Nanobody substitutions at a helix and strand site on IF-3

A helix-borne methionine, with a strand running nearby, marks the site addressed here on translation initiation factor IF-3 from Mesomycoplasma. The binder is a nanobody of 112 residues. Every structure and outcome described is computed rather than measured.

Target sequence: MNPKSLFQKKPSQEHQINENISFPNIFLVGSDNEKIGKMPTKEAIQMAKSNGLDLVLISIKEVKTKDNQVQKVPIAKILDYGKFRYDIKKRKRKKKKSNLLPTIAKFVSALI

Starting binder sequence: EVQLVESGGGLVQAGGSLRLSCVASGIDIKNHAMAWYRQPPGNERDWVATIFKDLSAQADSVKGRFTVSRDNAKNTLYLQMNSLEPEDTATYYCWDNLKEIWGQGTLVTVSS

Numbering runs sequentially along each chain and follows no antibody scheme. Initially, the binder's CDR2 lies against the target's Met47 and Asn51 and reaches Glu34 and Ile36. Binder framework residues Tyr37 and Trp47 meet the target's Glu43, while CDR3 touches the strand. Each design alters the working design, the best so far, and is compared with it.

1. A57P replaces a CDR2 alanine that rests against the target's Gln46 and Met47. This substitution is predicted to strongly disfavor binding. No reliable complex emerges, perhaps because proline removes a backbone NH and constrains the segment lying along the helix.

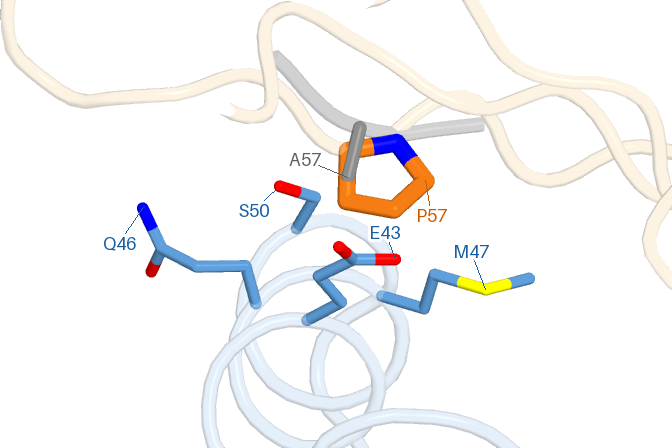
A57P, overlaid on the earlier design's pose near target Glu43, Gln46, Met47 and Ser50, with the old side chain gray, the new one orange and target residues blue. In every panel, a dashed line is a polar contact in that particular model; the text goes by what most predictions agree on, which may be fewer bonds.

2. S56H and A59S alter CDR2, where Ser56 forms a backbone hydrogen bond to the target's Asn51 and Ala59 grazes its Gln46. With both present, the modelled hold on the target stays about the same. Both contacts persist, as fits a hydrogen bond that does not use the binder's side chain.

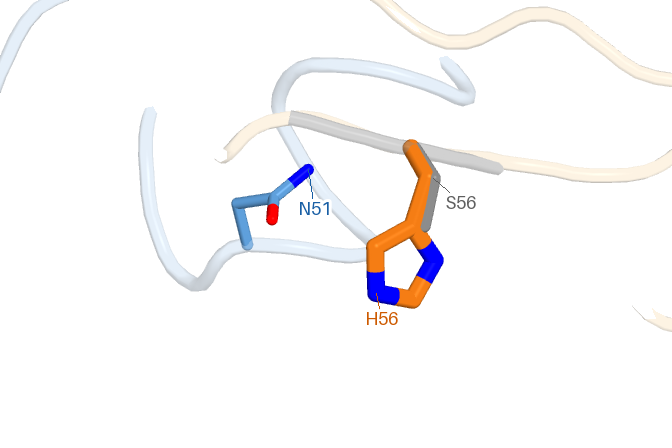
S56H beside target Asn51.

3. L98D replaces a CDR3 leucine in light contact with the target's Lys35, Ile36 and Gly37. Predicted recognition is far poorer than in the working design. The variant has no dependable placement, suggesting that a short, charged side chain is a poor partner for this strand surface.

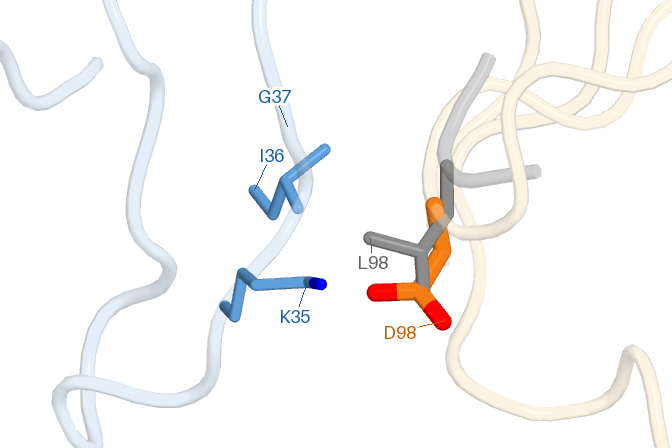
L98D near target Lys35, Ile36 and Gly37.

4. K53R and N97L change a CDR2 lysine salt-bridged to the target's Asp32 and Glu34, and a CDR3 asparagine hydrogen-bonded to the target backbone at Ile36 and Lys38. Together they have a roughly neutral predicted influence on binding. Arg53 keeps only the Glu34 bridge, Leu97 trades hydrogen bonding for contact with the target's Met39, and binder Phe52 leaves Glu34. New nonpolar packing may offset the polar losses.

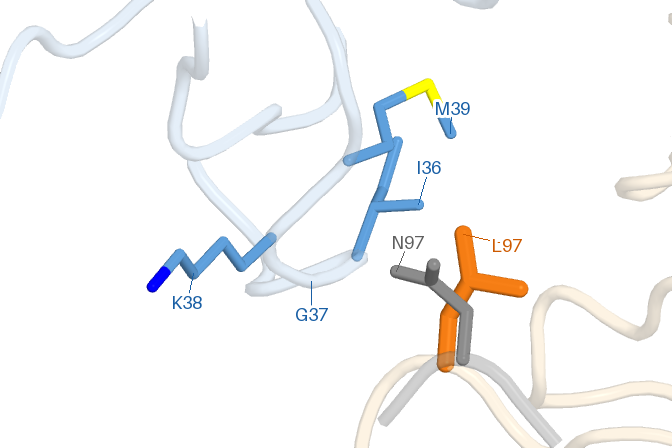
N97L with target Ile36, Gly37, Lys38 and Met39.

5. L98F puts an aromatic ring where leucine brushes the target's Lys35 to Gly37. With it, the hold is expected to loosen greatly. No convincing pose is found, so hydrophobicity alone seems insufficient here and shape probably matters too.

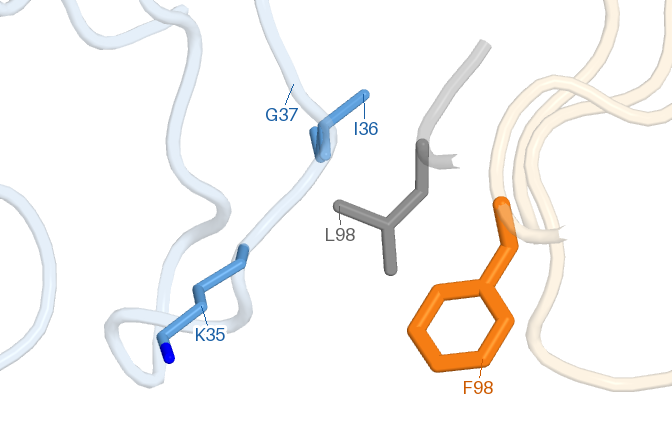
L98F near target Lys35, Ile36 and Gly37.

6. Q58E and L98G replace a CDR2 glutamine that skims the target's Gln46 and the same CDR3 leucine beside the strand. Computed recognition falls far below that of the working design. The binding geometry is uncertain, and the added charge, the missing leucine side chain or both could be responsible.

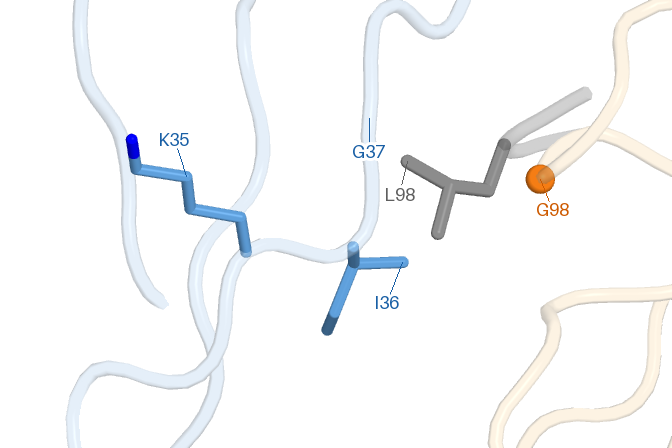
L98G near target Lys35, Ile36 and Gly37.

7. D54Y and N97E replace a CDR2 aspartate at the edge of the target's Asn51 and the asparagine bonded to the strand backbone. The pair is predicted to disfavor binding. No trustworthy complex results. Glu97 might be repelled by the target's Glu43, but the bulky tyrosine could also contribute.

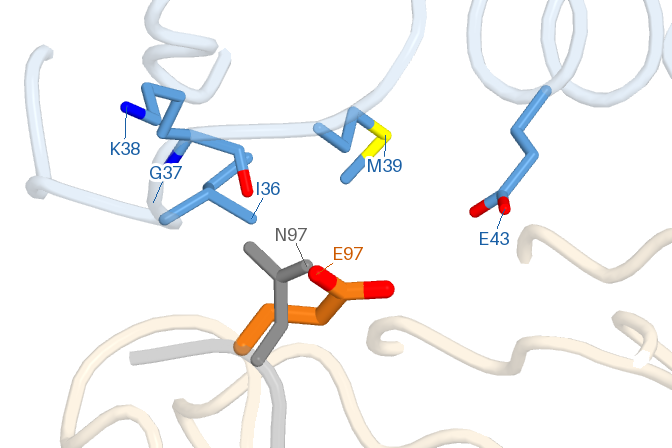
N97E with target Ile36 to Met39 and Glu43.

8. K53F and N97A remove the lysine that pairs with the target's Asp32 and Glu34 and the asparagine side chain facing its strand. With both present, the modelled hold tightens, and this becomes the working design. Phe53 lies against the target's Ile36, while Ala97 rests on Gly37 and bonds backbone to backbone with Lys38. Binder Ala33 gains packing and a backbone hydrogen bond with Ile36, and binder Phe52 exchanges the target's Glu34 for Leu28. A closer fit to the strand plausibly outweighs the lost salt bridges, although neither substitution is tested alone.

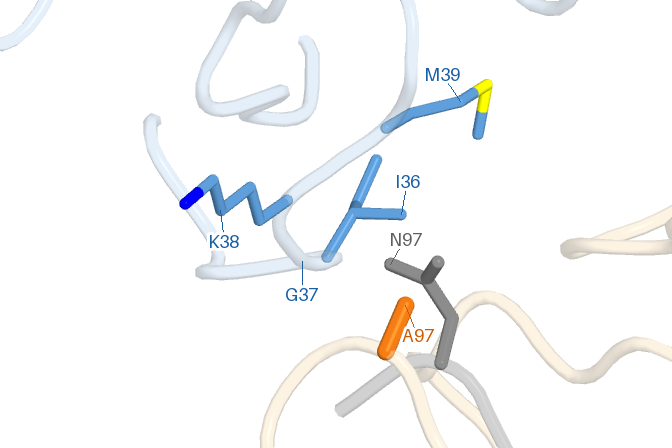
N97A with target Ile36, Gly37, Lys38 and Met39.

9. F52L shrinks a CDR2 residue that spans the target's Leu28, Ile36, Met39, Met47 and Ile78. Predicted recognition is much poorer than in the working design. Leu52 reaches only Ile36 and Met47, and binder Ala33 and Phe53 no longer pack against Ile36. Leucine may fit this hydrophobic patch in a way that unsettles its neighbors.

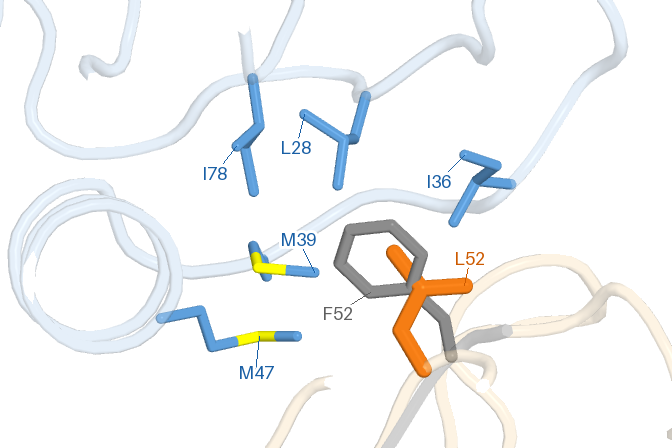
F52L among target Leu28, Ile36, Met39, Met47 and Ile78.

10. L55M and L98I replace a CDR2 leucine touching the target's Asn51 and the CDR3 leucine, now packed against its Phe27, Lys35 and Gly37. The combination strongly disfavors binding in the prediction. Yet Met55 adds the target's Met47 and Ile78, and Ile98 adds Ile36, so the contacts do not explain the decline.

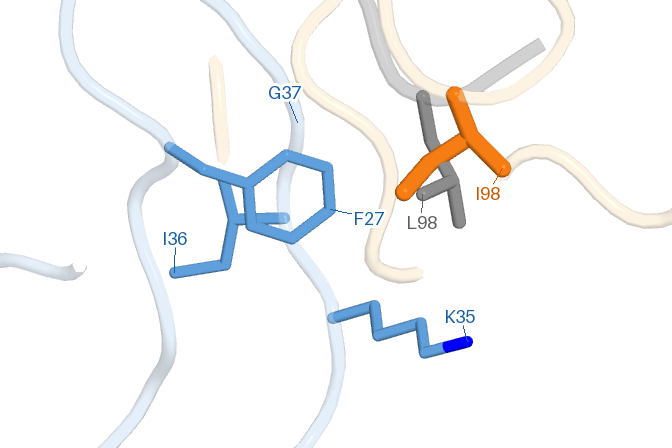
L98I with target Phe27, Lys35, Ile36 and Gly37.

11. T50V and S56N alter CDR2, where Thr50 sits on the target's Met47 and Ser56 now lightly touches its Met47, Ser50 and Asn51. With these present, the hold is expected to loosen sharply. The complex has no well-defined arrangement, leaving it unclear whether the lost threonine hydroxyl or the new amide is responsible.

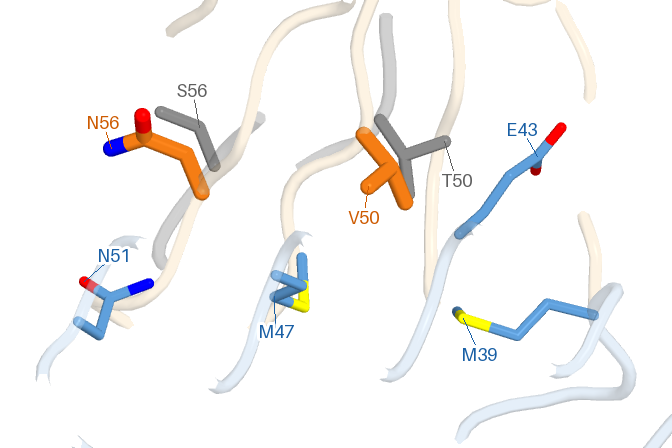
T50V and S56N near target Met39, Glu43, Met47 and Asn51.

12. I29V and N31D change CDR1, where Ile29 has no consistent target contact and Asn31 grazes the target's Glu34, Lys35 and Ile36. Computed recognition is far below that of the working design. Val29 remains out of contact, and Asp31 brushes only Lys35. Repulsion from Glu34 or altered loop packing could account for this.

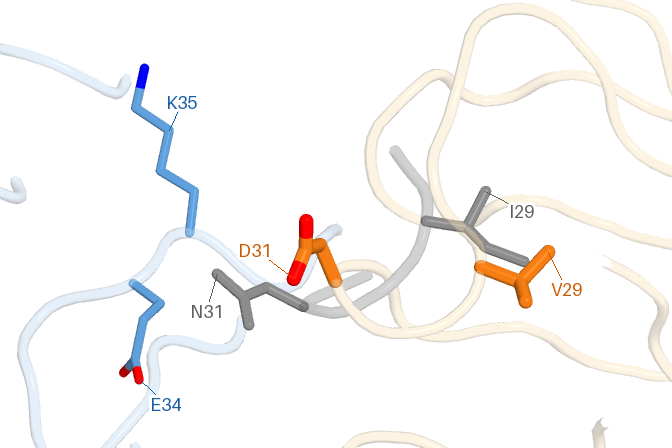
I29V and N31D with target Glu34 and Lys35.

13. L55F and L98I again replace the leucines that meet the target's Asn51 and its Phe27, Lys35 and Gly37. The pair is predicted to disfavor binding heavily. Phe55 adds the target's Leu53, Ile98 exchanges Phe27 for Ile36, and binder Ala57 loses the target's Gln46. L98I is shared with design 10, which makes its branching a suspect, but position 55 changes both times.

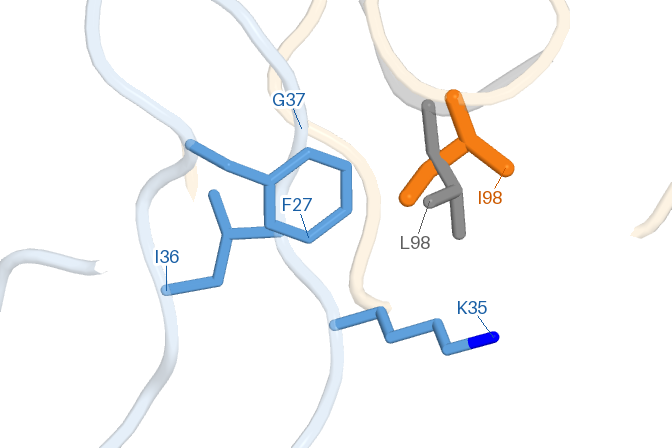
L98I beside target Phe27, Lys35, Ile36 and Gly37.

14. F52I and E100Q replace the phenylalanine covering the target's hydrophobic patch and a CDR3 glutamate in marginal contact with its Lys38. With both present, the predicted hold tightens, giving a new working design. Gln100 hydrogen-bonds to the Lys38 backbone, using an amide that can donate where glutamate cannot. Ile52 touches only the target's Ile36 and Met47, as Leu52 did, and binder Ala33 loses its Ile36 packing, but this time binder Phe53 keeps its own. The gain could come from the new bond, isoleucine's shape or both.

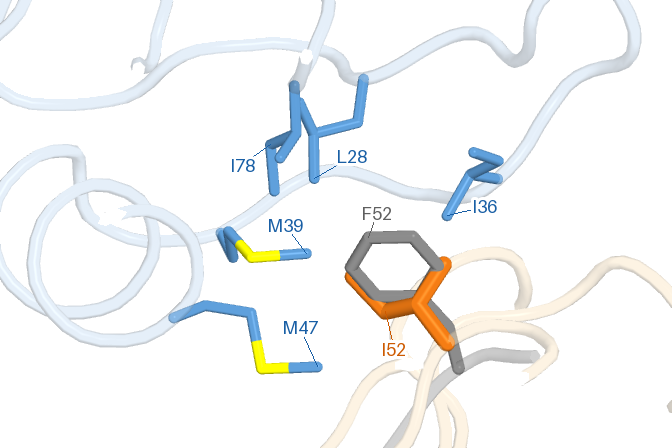
F52I among target Leu28, Ile36, Met39, Met47 and Ile78.

15. T50M lengthens the CDR2 residue resting on the target's Met47. Predicted recognition improves over the working design, and the substitution is carried forward. Met50 keeps Met47 and also reaches the target's Met39. Its flexible, nonpolar side chain probably fills space between helix and strand that threonine cannot reach.

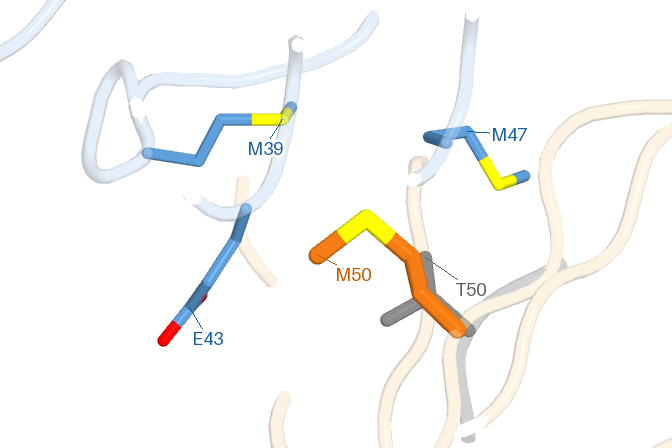
T50M with target Met39, Glu43 and Met47.

16. L98Q places an amide where leucine now covers the target's Phe27, Lys35, Ile36 and Gly37. This substitution disfavors binding in the model. Gln98 retains Ile36 and Gly37 but loses Phe27 and Lys35, suggesting that leucine better suits the aromatic ring and the lysine's aliphatic stem.

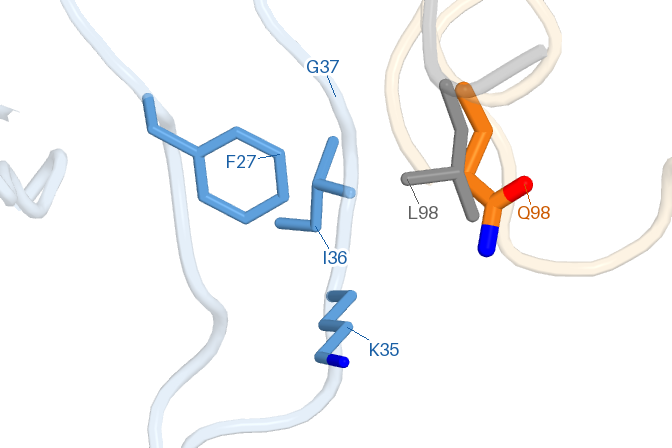
L98Q with target Phe27, Lys35, Ile36 and Gly37.

17. A97E and L98Q replace the alanine that meets the target's Gly37 and Lys38 backbone, along with the neighboring leucine on the strand. With both present, the hold is predicted to loosen greatly. Glu97 touches the target's Met39 but loses the Lys38 bond and approaches the like-charged Glu43. Gln98 bonds to the Ile36 backbone and binder Met50 and Ile52 gain packing, yet binder Ala33 and Gln58 lose their hydrogen bonds and Trp47 leaves Glu43. The drop exceeds that for L98Q alone, implicating the glutamate's charge or bulk.

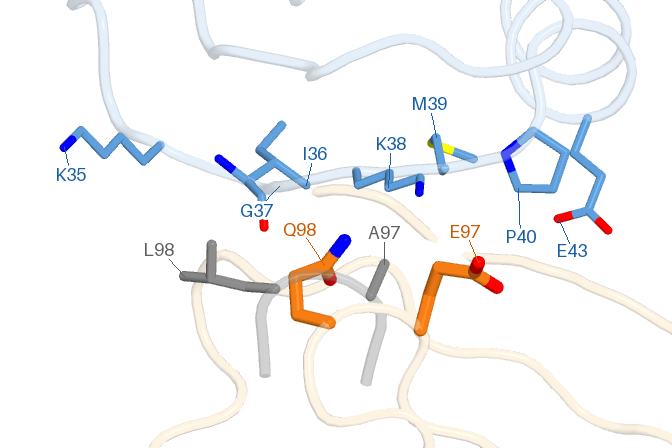
A97E and L98Q with target Lys35 to Pro40 and Glu43.

Design 15 is the best overall, carrying T50M, F52I, K53F, N97A and E100Q. Its predicted binding is far better than that of the starting design, and its interface is modelled with confidence.

Final binder sequence: EVQLVESGGGLVQAGGSLRLSCVASGIDIKNHAMAWYRQPPGNERDWVAMIIFDLSAQADSVKGRFTVSRDNAKNTLYLQMNSLEPEDTATYYCWDALKQIWGQGTLVTVSS

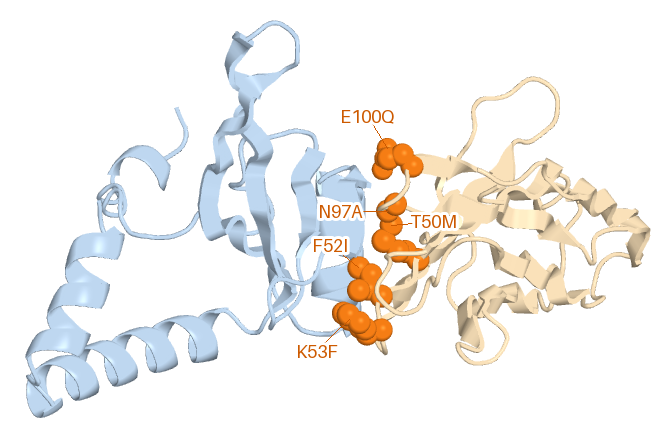
The final complex, with the target pale blue, the binder pale orange and side chains that differ from the start as orange spheres.

For this target, the predictions favor nonpolar coverage of Ile36, Met39 and Met47 together with hydrogen bonds to the strand backbone. Binder Met50 spans the methionines, Ile52 and Phe53 cover Ile36, and Trp95 adds contact with Met39. Along the strand, the favored arrangement has backbone pairing by binder Ala33 and a small Ala97, an amide donor at 100, and leucine at 98 against the target's Phe27. On the helix, binder Tyr37 and Trp47 engage Glu43, while the backbone at binder Ser56 and Gln58 bonds to Asn51 and Gln46.

The predictions argue against proline at binder position 57, glutamate at 97, leucine at 52 alongside Glu100, and replacing Leu98, since every design that does so fares worse. Salt bridges to the target's Asp32 and Glu34 appear dispensable, and additional contacts alone do not ensure better predicted binding.